UPF0250 protein Galf_2081, from Betaproteobacteria, poses a problem of mixed chemistry. Its strands offer the nonpolar surfaces of Phe28, Tyr65, Met95 and Leu97, bordered by a polar loop and by helical residues that include two aspartates. A binder has to cover the greasy part while compensating any polar group it takes out of water.

Hmm, wait: the sequences belong with that description, so here they are.

Target: MNTTPQMPVIPESESLVEYPSDFPLKIFGLQHPELAQCVLEVVTRHAPDFEAASMEMRASKTAKYISLTCTIRATSRKQLDAVYQDLVDHPLVKMVL

Starting nanobody: QLQLVESGGGLVQAGGSMRLSCAASGTFIIGYWGWHRQAPGKQRELVARIDLMVATYDDSVKGRFTISRDNTKNTVYLQMNSLKVEDTAVYYCAALAVQLLGGWEILDYWGQGTQVTVSS

In silico complex, binder last:
């Protein structure tokens, strides 16, 4: 994320997603020792085949925030909506893109 | 740096309608838009919020106000119908965004506010 913005993979309004597909979720939260585990627990609950070792983590410029990228094998829009909702409801999560 | 510019406020009679717009300029990804308002002598309150999937509303405006976003124009709107005198306030747009120049950061941005006055 150092040059050009990547558009989020949750469709912004109207994109049709074919299933199954690899879907990169970008989760932004406060720098907190529990953030990655909380996100992993949510993601694995909705996508049990997600491999924790594949999660990418980057600190923000000031290190106040961490971004986590979880590329899941999405099987339906209902699954994507459910994982998105559980993530955005989590107190440590600032936004999901 | 991201700048938010509101437009569309003014004077309207009770029962009337008004549409506020807020446009963003700069290099960013906007995750959330919000409309807030502050009536005289009161604290600023959230009126409506929209993320990539869902809009939510304060109970006092449900069914009367609609928030929407146009990502191609980096613009958020607030359609206000069935306006009441108690809707009189300064309305502020807000955005929670990822700034990407020189490394990434999450920043809150606010507009300067636009006055909405509902007369009886």
């Amino acid at each position: 994320m150092n040059t050009t913005p990547q558009m989020p993979v949750i469709p912004e309004s109207e994109s049709l997603v074919e299933y199954p597909s690899d879907f990169p979720l970008k989760i932004f939260g406060l720098q907190h020792p529990e953030l990655a585990q909380c996100v992993l627990e949510v993601v694995t609950r909705h996508a049990p085949d997600f491999e924790a070792a594949s999660m990418e983590m980057r600190a923000s410029k000031t290190a106040k925030y961490i971004s986590l990228t979880c590329t899941i094998r999405a099987t339906s829009r209902k699954q994507l909506d459910a994982v998105y909702q559980d993530l955005v409801d989590h107190p440590l999560v600032k936004m999901v893109l | 740096q991201l700048q938010l510019v509101e437009s569309g406020g003014g004077l309207v009679q009770a029962g009337g309608s008004m549409r506020l717009s807020c446009a963003a300029s700069g290099t960013f990804i906007i995750g959330y838009w919000g409309w807030h308002r502050q009536a005289p002598g009161k604290q600023r309150e959230l009126v409506a919020r929209i993320d990539l999937m869902v809009a939510t509303y304060d109970d006092s405006v449900k069914g009367r106000f609609t928030i929407s976003r146009d990502n191609t124009k980096n613009t958020v709107y607030l359609q206000m119908n069935s306006l009441k005198v108690e809707d009189t306030a300064v309305y502020y747009c807000a955005a929670l965004a990822v700034q990407l120049l020189g490394g990434w950061e999450i920043l809150d941005y606010w507009g300067q506010g636009t006055q909405v006055t509902v007369s009886s």

All effects on binding described here come from predicted structures, with no laboratory measurement behind them. Numbering runs sequentially along each chain, without an antibody scheme. Every mutation is made in the binder, on the best design so far, called the incumbent.

## Round 1: Three hydrophobic CDR3 residues

We begin with p.Leu100Ile, p.Trp104Met and p.Ile106Ala. Leu100 has no lasting contact, while Ile106 rests on target Phe28, Tyr65 and Met95. Trp104 lies against target Phe28, Ala59, Ser60, Tyr65, Ile66 and Ser67, and hydrogen-bonds to the backbone of Ala59 and, through its own backbone, to that of Lys61.

The set is predicted to diminish binding greatly, and no reliable pose emerges. Shrinking two contact residues probably costs too much packing, though their shares cannot be separated.

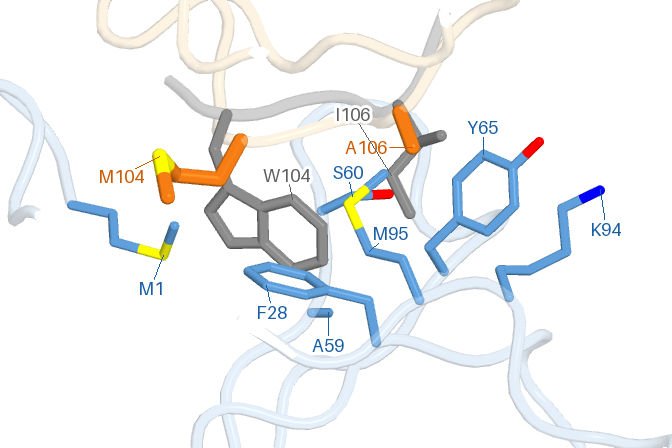
Mutations p.Trp104Met and p.Ile106Ala are overlaid on the earlier pose, with old side chains gray, new ones orange, and target residues including Phe28, Tyr65 and Met95 blue. Here and below, any dashes link polar atoms that lie close in one sampled model; only those that persist from model to model count as bonds in the text.

## Round 2: Positions 27 and 104

Here p.Thr27Gly alters a CDR1 residue with no stable target partner, and p.Trp104Tyr replaces the indole lying across the target's strands.

This variant ranks far lower and cannot be placed with confidence. Tyrosine is aromatic, but may match neither the breadth of the indole nor its hydrogen-bond geometry. The glycine could also contribute.

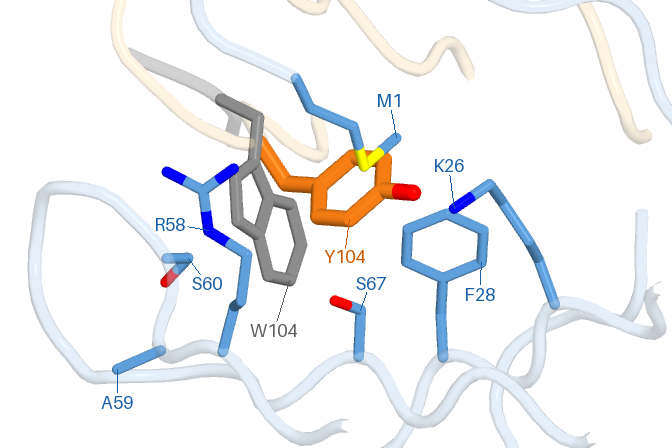
Mutation p.Trp104Tyr is laid onto the earlier pose beside target Phe28, Ala59 and Ser60.

## Round 3: Three glycines

Next come p.Gly31Ile, p.Gly102Arg and p.Gly103Lys. In CDR1, Gly31 grazes target Met95 and Leu97. In CDR3, the Gly102 backbone hydrogen-bonds to target Lys61, and Gly103 has no regular contact.

The combination is computed to be strongly unfavorable, leaving the pose uncertain. Glycine permits close approaches and tight turns that larger residues may obstruct, and two positive charges near target Lys61 could add repulsion.

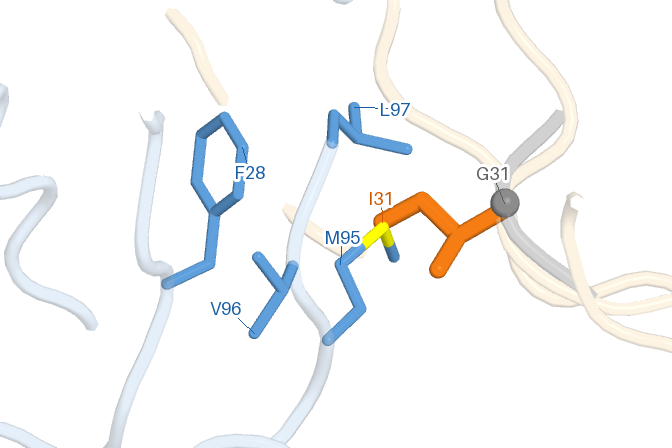
Target Met95, Val96 and Leu97 appear with p.Gly31Ile, superimposed on the earlier pose.

## Round 4: Positions 54, 98 and 105

This round combines p.Val54Asn, p.Val98Ile and p.Glu105Tyr. Val54 in CDR2 brushes target Gln85, and Val98 in CDR3 sits against target Phe28 and Met95. Glu105 hydrogen-bonds to target Ser60 and Thr62 and to the backbone of Lys61 and Thr62, while leaning on Thr62 and Tyr65.

Together they are expected to hurt badly, and no dependable complex results. I suspect the loss of the carboxylate, which can accept several hydrogen bonds at once, but this round does not isolate it.

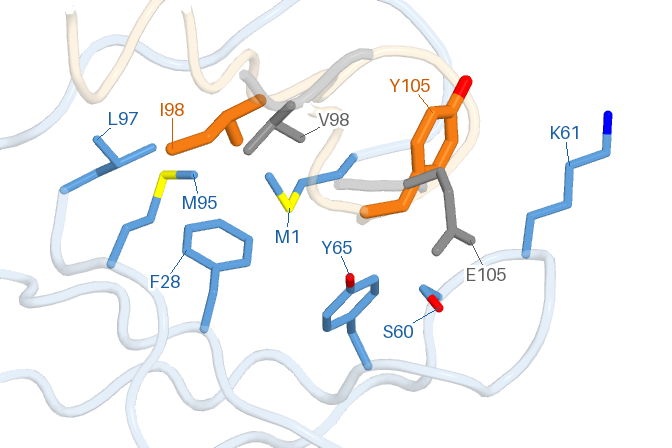
Mutations p.Glu105Tyr and p.Val98Ile are set on the earlier pose with target Phe28, Ser60, Tyr65 and Met95.

## Round 5: Arginine at 54

On its own, p.Val54Arg replaces the valine that only just reaches target Gln85.

The change is predicted to be harmless but no real gain, so the incumbent stays. Arg54 hydrogen-bonds to target Gln85 and forms a salt bridge with Asp89. The cost of desolvating and ordering a long charged side chain may cancel what those bonds earn.

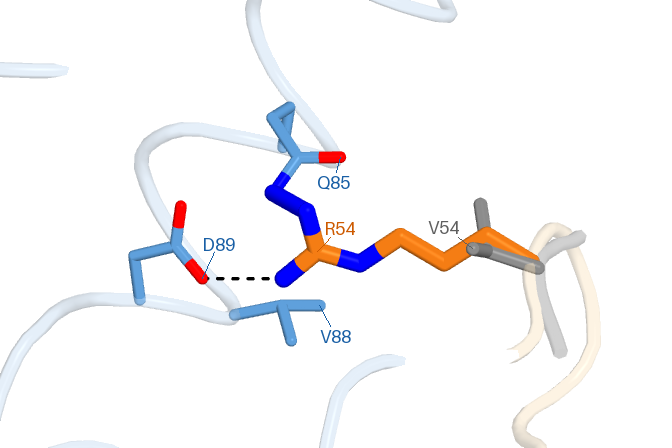
Mutation p.Val54Arg is shown with target Gln85, Val88 and Asp89.

## Round 6: Alanine at 31

With p.Gly31Ala, one methyl group is added where the binder skims target Met95 and Leu97.

The variant ranks lower, and its placement is unreliable. There may be little room for a side chain here, or the loop may need backbone angles that suit glycine.

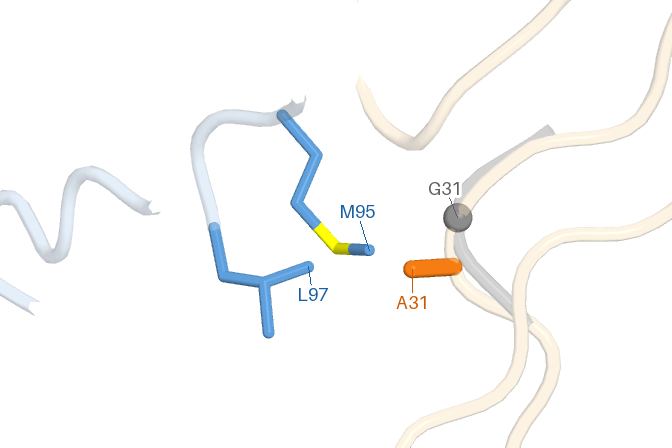
Target Met95 and Leu97 accompany p.Gly31Ala.

## Round 7: Leucine at 105

The single mutation p.Glu105Leu removes the carboxylate bonded to the target loop from Ser60 to Thr62.

It is predicted to be very harmful, with no trustworthy pose. Leucine keeps similar bulk but has no side-chain acceptors, which suggests that the polar network is what matters.

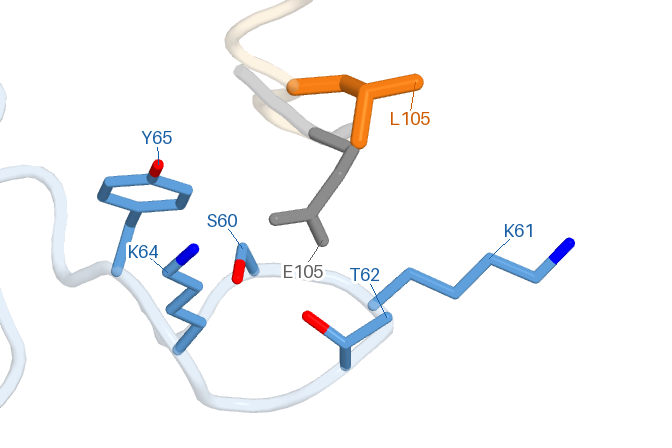
Mutation p.Glu105Leu is overlaid on the earlier pose near target Ser60, Lys61 and Thr62.

## Round 8: Glutamate at 106

Now p.Ile106Glu changes the residue nestled against target Phe28, Tyr65 and Met95.

This is expected to hurt severely, and the binding geometry becomes uncertain. A carboxylate would probably have to shed water against that largely nonpolar patch for little return.

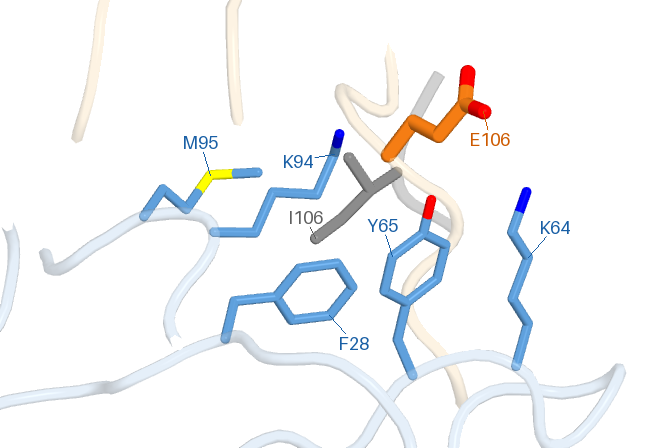
Mutation p.Ile106Glu appears among target Phe28, Tyr65, Lys94 and Met95.

## Round 9: Positions 96, 102 and 105

The mutations are p.Leu96Ile, p.Gly102Asp and p.Glu105Arg, all in CDR3. Leu96 touches target Met95, the Gly102 backbone bonds to target Lys61, and Glu105 holds the same target loop.

The trio ranks far lower and yields no convincing pose. Charge reversal at 105 puts donors where acceptors were, a plausible cause, although the other two changes may add to it.

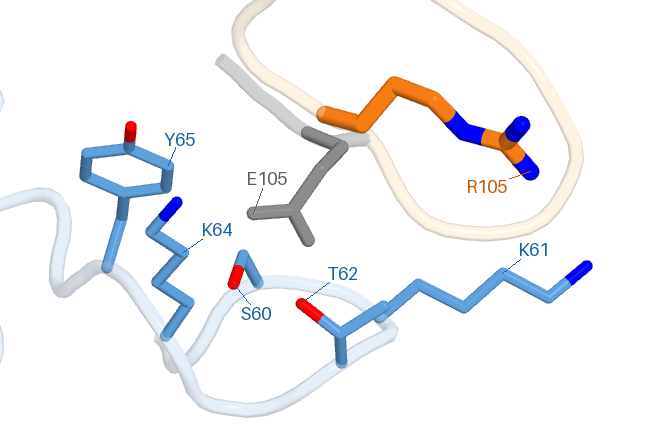
Target Ser60, Lys61, Thr62 and Lys64 are drawn around p.Glu105Arg.

## Round 10: Positions 31, 103 and 106

This variant carries p.Gly31Leu, p.Gly103Ala and p.Ile106Val. Gly31 lightly meets target Met95 and Leu97, Gly103 lacks a consistent partner, and Ile106 covers target Phe28, Tyr65 and Met95.

The result is computed to be highly unfavorable, with no secure placement. Crowding at 31 would fit the alanine result, and a shorter side chain at 106 may loosen the packing too.

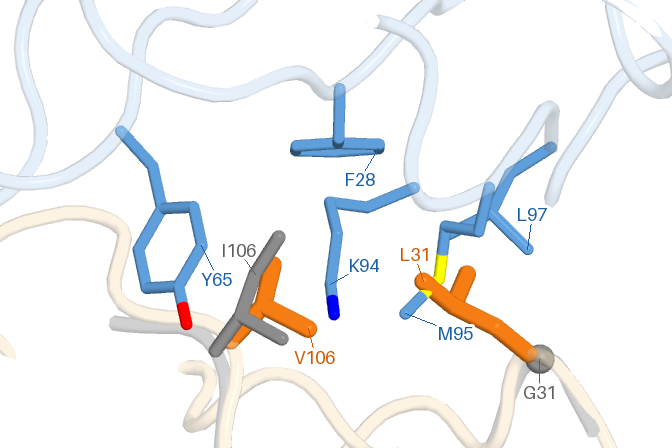
Mutations p.Ile106Val and p.Gly31Leu are mapped onto the earlier pose with target Phe28, Tyr65, Met95 and Leu97.

## Round 11: Valine at 105

In p.Glu105Val, a short branched residue replaces the glutamate that engages target Ser60, Lys61 and Thr62.

The swap is predicted to diminish binding sharply, and the pose is unresolved. Like leucine, valine presumably leaves the loop's hydroxyls and amides without their partner.

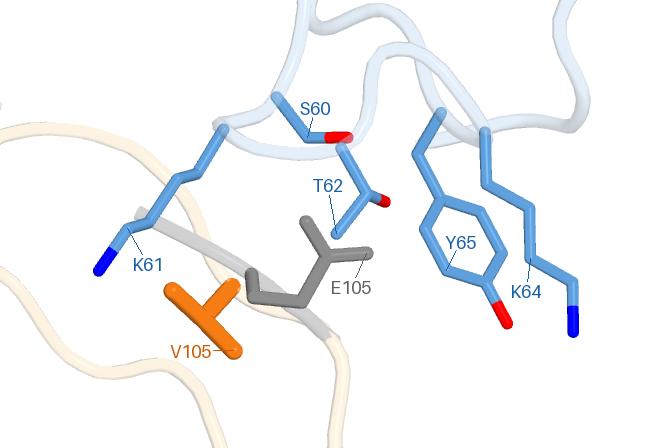
Mutation p.Glu105Val is superimposed on the earlier pose beside target Ser60, Thr62 and Tyr65.

## Round 12: Two CDR1 aromatics

Here p.Phe28Gly accompanies p.Tyr32Ile. The binder's Phe28 makes no persistent contact, whereas Tyr32 lies on target Met95 and hydrogen-bonds to the backbone of Lys94.

The pair is predicted to boost binding, and this variant becomes the incumbent. Ile32 keeps the contact with target Met95 without the hydrogen bond, Gly28 stays unengaged, and binder Met53 gains a contact with target Pro8. A compact aliphatic group may suit the methionine, or glycine may let CDR1 settle differently; neither mutation can take sole credit.

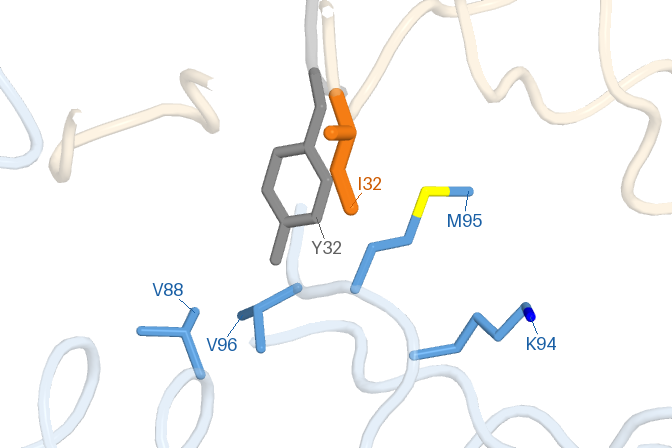
Mutation p.Tyr32Ile is shown with target Val88, Lys94, Met95 and Val96.

## Round 13: Leucine at 106

On that background, p.Ile106Leu moves the branch point of the side chain facing target Phe28, Tyr65 and Met95.

The variant ranks higher and is carried forward. Leu106 touches target Tyr65 and Met95 but no longer Phe28, and binder Met53 loses target Pro8. These contacts do not explain the gain; perhaps leucine fits with less strain.

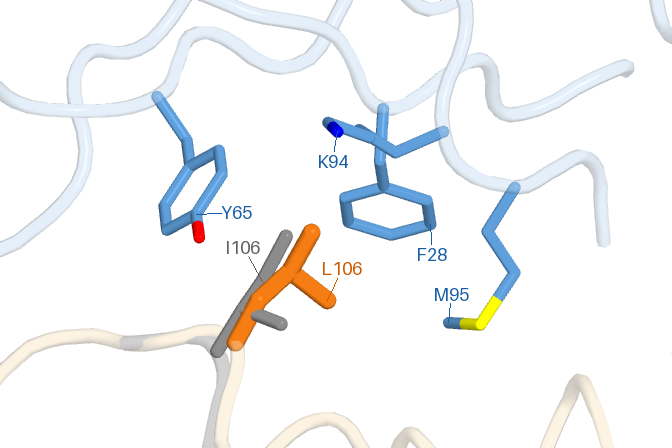
Target Phe28, Tyr65, Lys94 and Met95 frame p.Ile106Leu.

## Round 14: Positions 54, 100 and 107

Now p.Val54Arg is combined with p.Leu100Tyr and p.Leu107Tyr. Val54 grazes target Gln85, and neither CDR3 leucine has a lasting contact.

The set is predicted to be helpful, and all three mutations join the incumbent. Arg54 forms a salt bridge with target Asp89, Tyr100 brushes target Phe28, and Tyr107 just reaches target Lys61. The pose shifts, bringing binder Val98 back against target Met95 and binder Glu105 against target Tyr65. Since arginine alone made little difference earlier, the gain may depend on the tyrosines or the changed background.

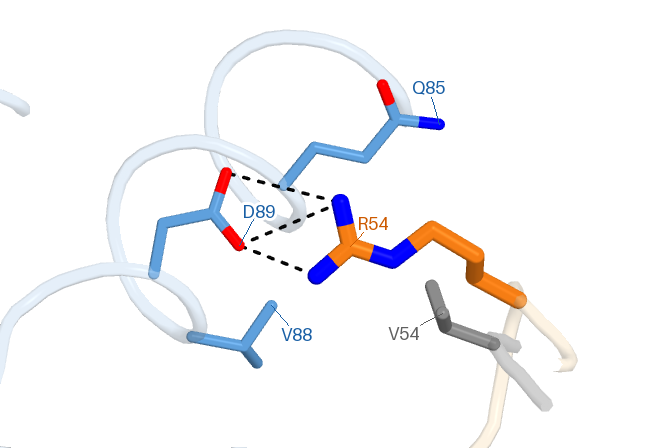
Target Gln85, Val88 and Asp89 are drawn beside p.Val54Arg.

## Round 15: Positions 100 and 104

The reversion p.Tyr100Leu is paired with p.Trp104Ile. Tyr100 skims target Phe28, while Trp104 retains its broad contacts and both hydrogen bonds, and now also meets target Arg58.

This is computed to be very unfavorable. In a shifted pose, Ile104 reaches only target Phe28 and Arg58, and Leu100 has no steady partner. Binder Leu96 leaves target Lys94, and hydrogen bonds disappear from the binder's Leu101 backbone to target Lys61 and from binder Glu105 to target Ser60. The indole may therefore brace its neighbors.

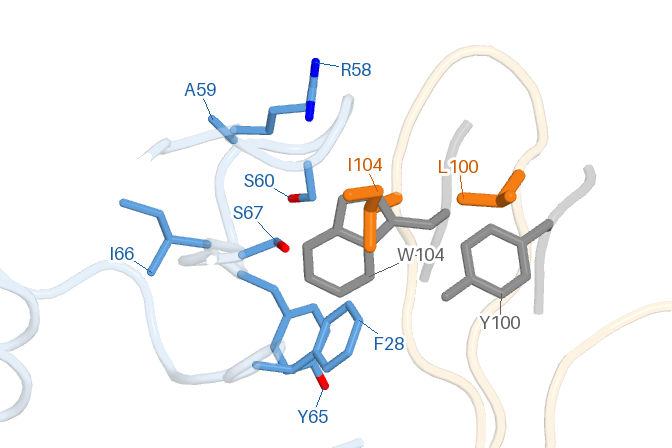
Mutations p.Trp104Ile and p.Tyr100Leu appear with target Phe28, Arg58, Ser60 and Tyr65.

## Round 16: Isoleucine at 104

This time p.Trp104Ile comes alone, replacing the ring that spans target Phe28, Arg58 to Ser60, and Tyr65 to Ser67.

It ranks far lower than the incumbent. Ile104 contacts target Phe28, Ser60 and Ser67 but makes neither hydrogen bond, and the same three neighboring interactions vanish. Replacing tryptophan is thus enough for a large predicted loss, probably because isoleucine cannot cover this surface.

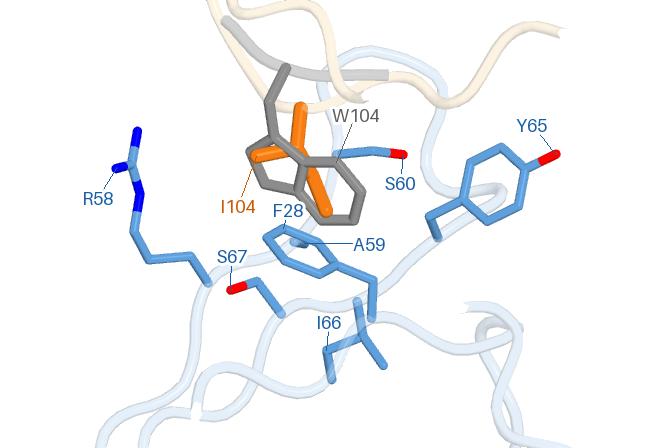
Mutation p.Trp104Ile is shown against target Phe28, Ala59, Ser60 and Ser67.

## Round 17: Positions 29, 104 and 107

The mutations here are p.Ile29Phe, p.Trp104His and p.Tyr107Gln. Ile29 in CDR1 rests on target Pro5, Gln6 and Leu97, Trp104 covers the strands around target Phe28, and Tyr107 lightly touches target Lys61.

They are expected to hurt greatly, and no credible pose remains. Histidine can donate a hydrogen bond but offers much less surface than tryptophan, a likely problem, though the other mutations may share the blame.

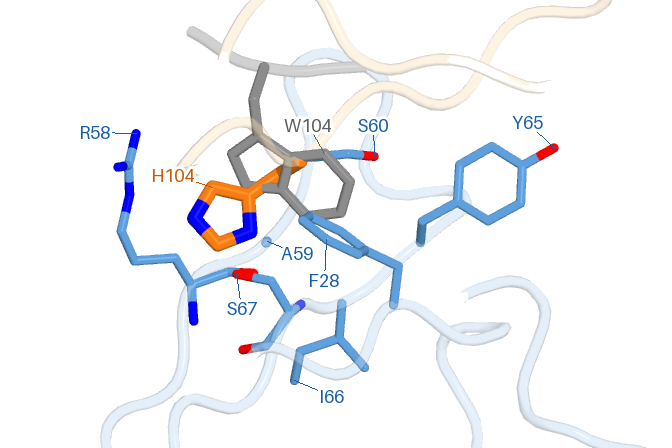
Mutation p.Trp104His is laid onto the earlier pose with target Phe28, Arg58, Ala59 and Tyr65.

## What the predictions favor

The best design comes from round 14 and ranks far higher than the start, with a confidently predicted interface. It carries p.Phe28Gly, p.Tyr32Ile, p.Val54Arg, p.Leu100Tyr, p.Ile106Leu and p.Leu107Tyr.

Final nanobody: QLQLVESGGGLVQAGGSMRLSCAASGTGIIGIWGWHRQAPGKQRELVARIDLMRATYDDSVKGRFTISRDNTKNTVYLQMNSLKVEDTAVYYCAALAVQYLGGWELYDYWGQGTQVTVSS

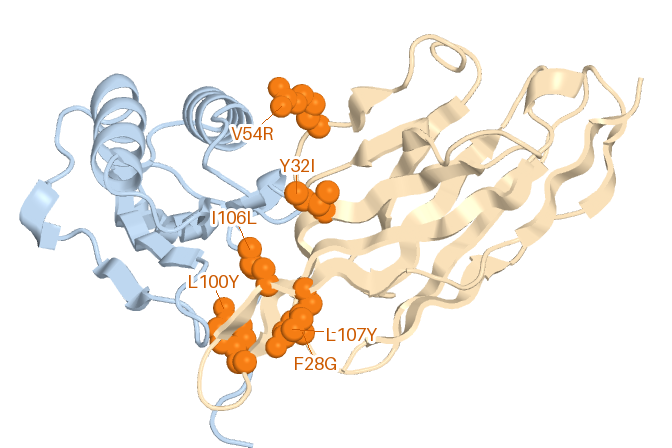
The whole final complex shows the target in pale blue and the binder in pale orange, with side chains that differ from the start as orange spheres.

The predictions favor an interface built on three consecutive binder residues. Position 104 wants tryptophan, broad enough to span the strands while bonding to the backbone of target Ala59. Position 105 wants glutamate for the target's Ser60 to Thr62 loop. Position 106 wants an aliphatic side chain, preferably leucine, which in the final pose meets target Phe28, Tyr65 and Lys94.

Around that core, the binder's nonpolar Ile29, Ile32, Leu96 and Val98 cover the target strand bearing Met95 and Leu97. Binder Asp51, Leu52 and Met53 gather around target Tyr84, although they are never varied. Binder Arg54 pairs with target Asp89, a bridge that brings no predicted gain by itself.

The predictions argue against smaller residues at binder position 104, loss of the carboxylate at 105, a negative charge at 106 and even a methyl group at 31. They favor keeping the tryptophan, glutamate and glycine in place and adjusting the packing around them.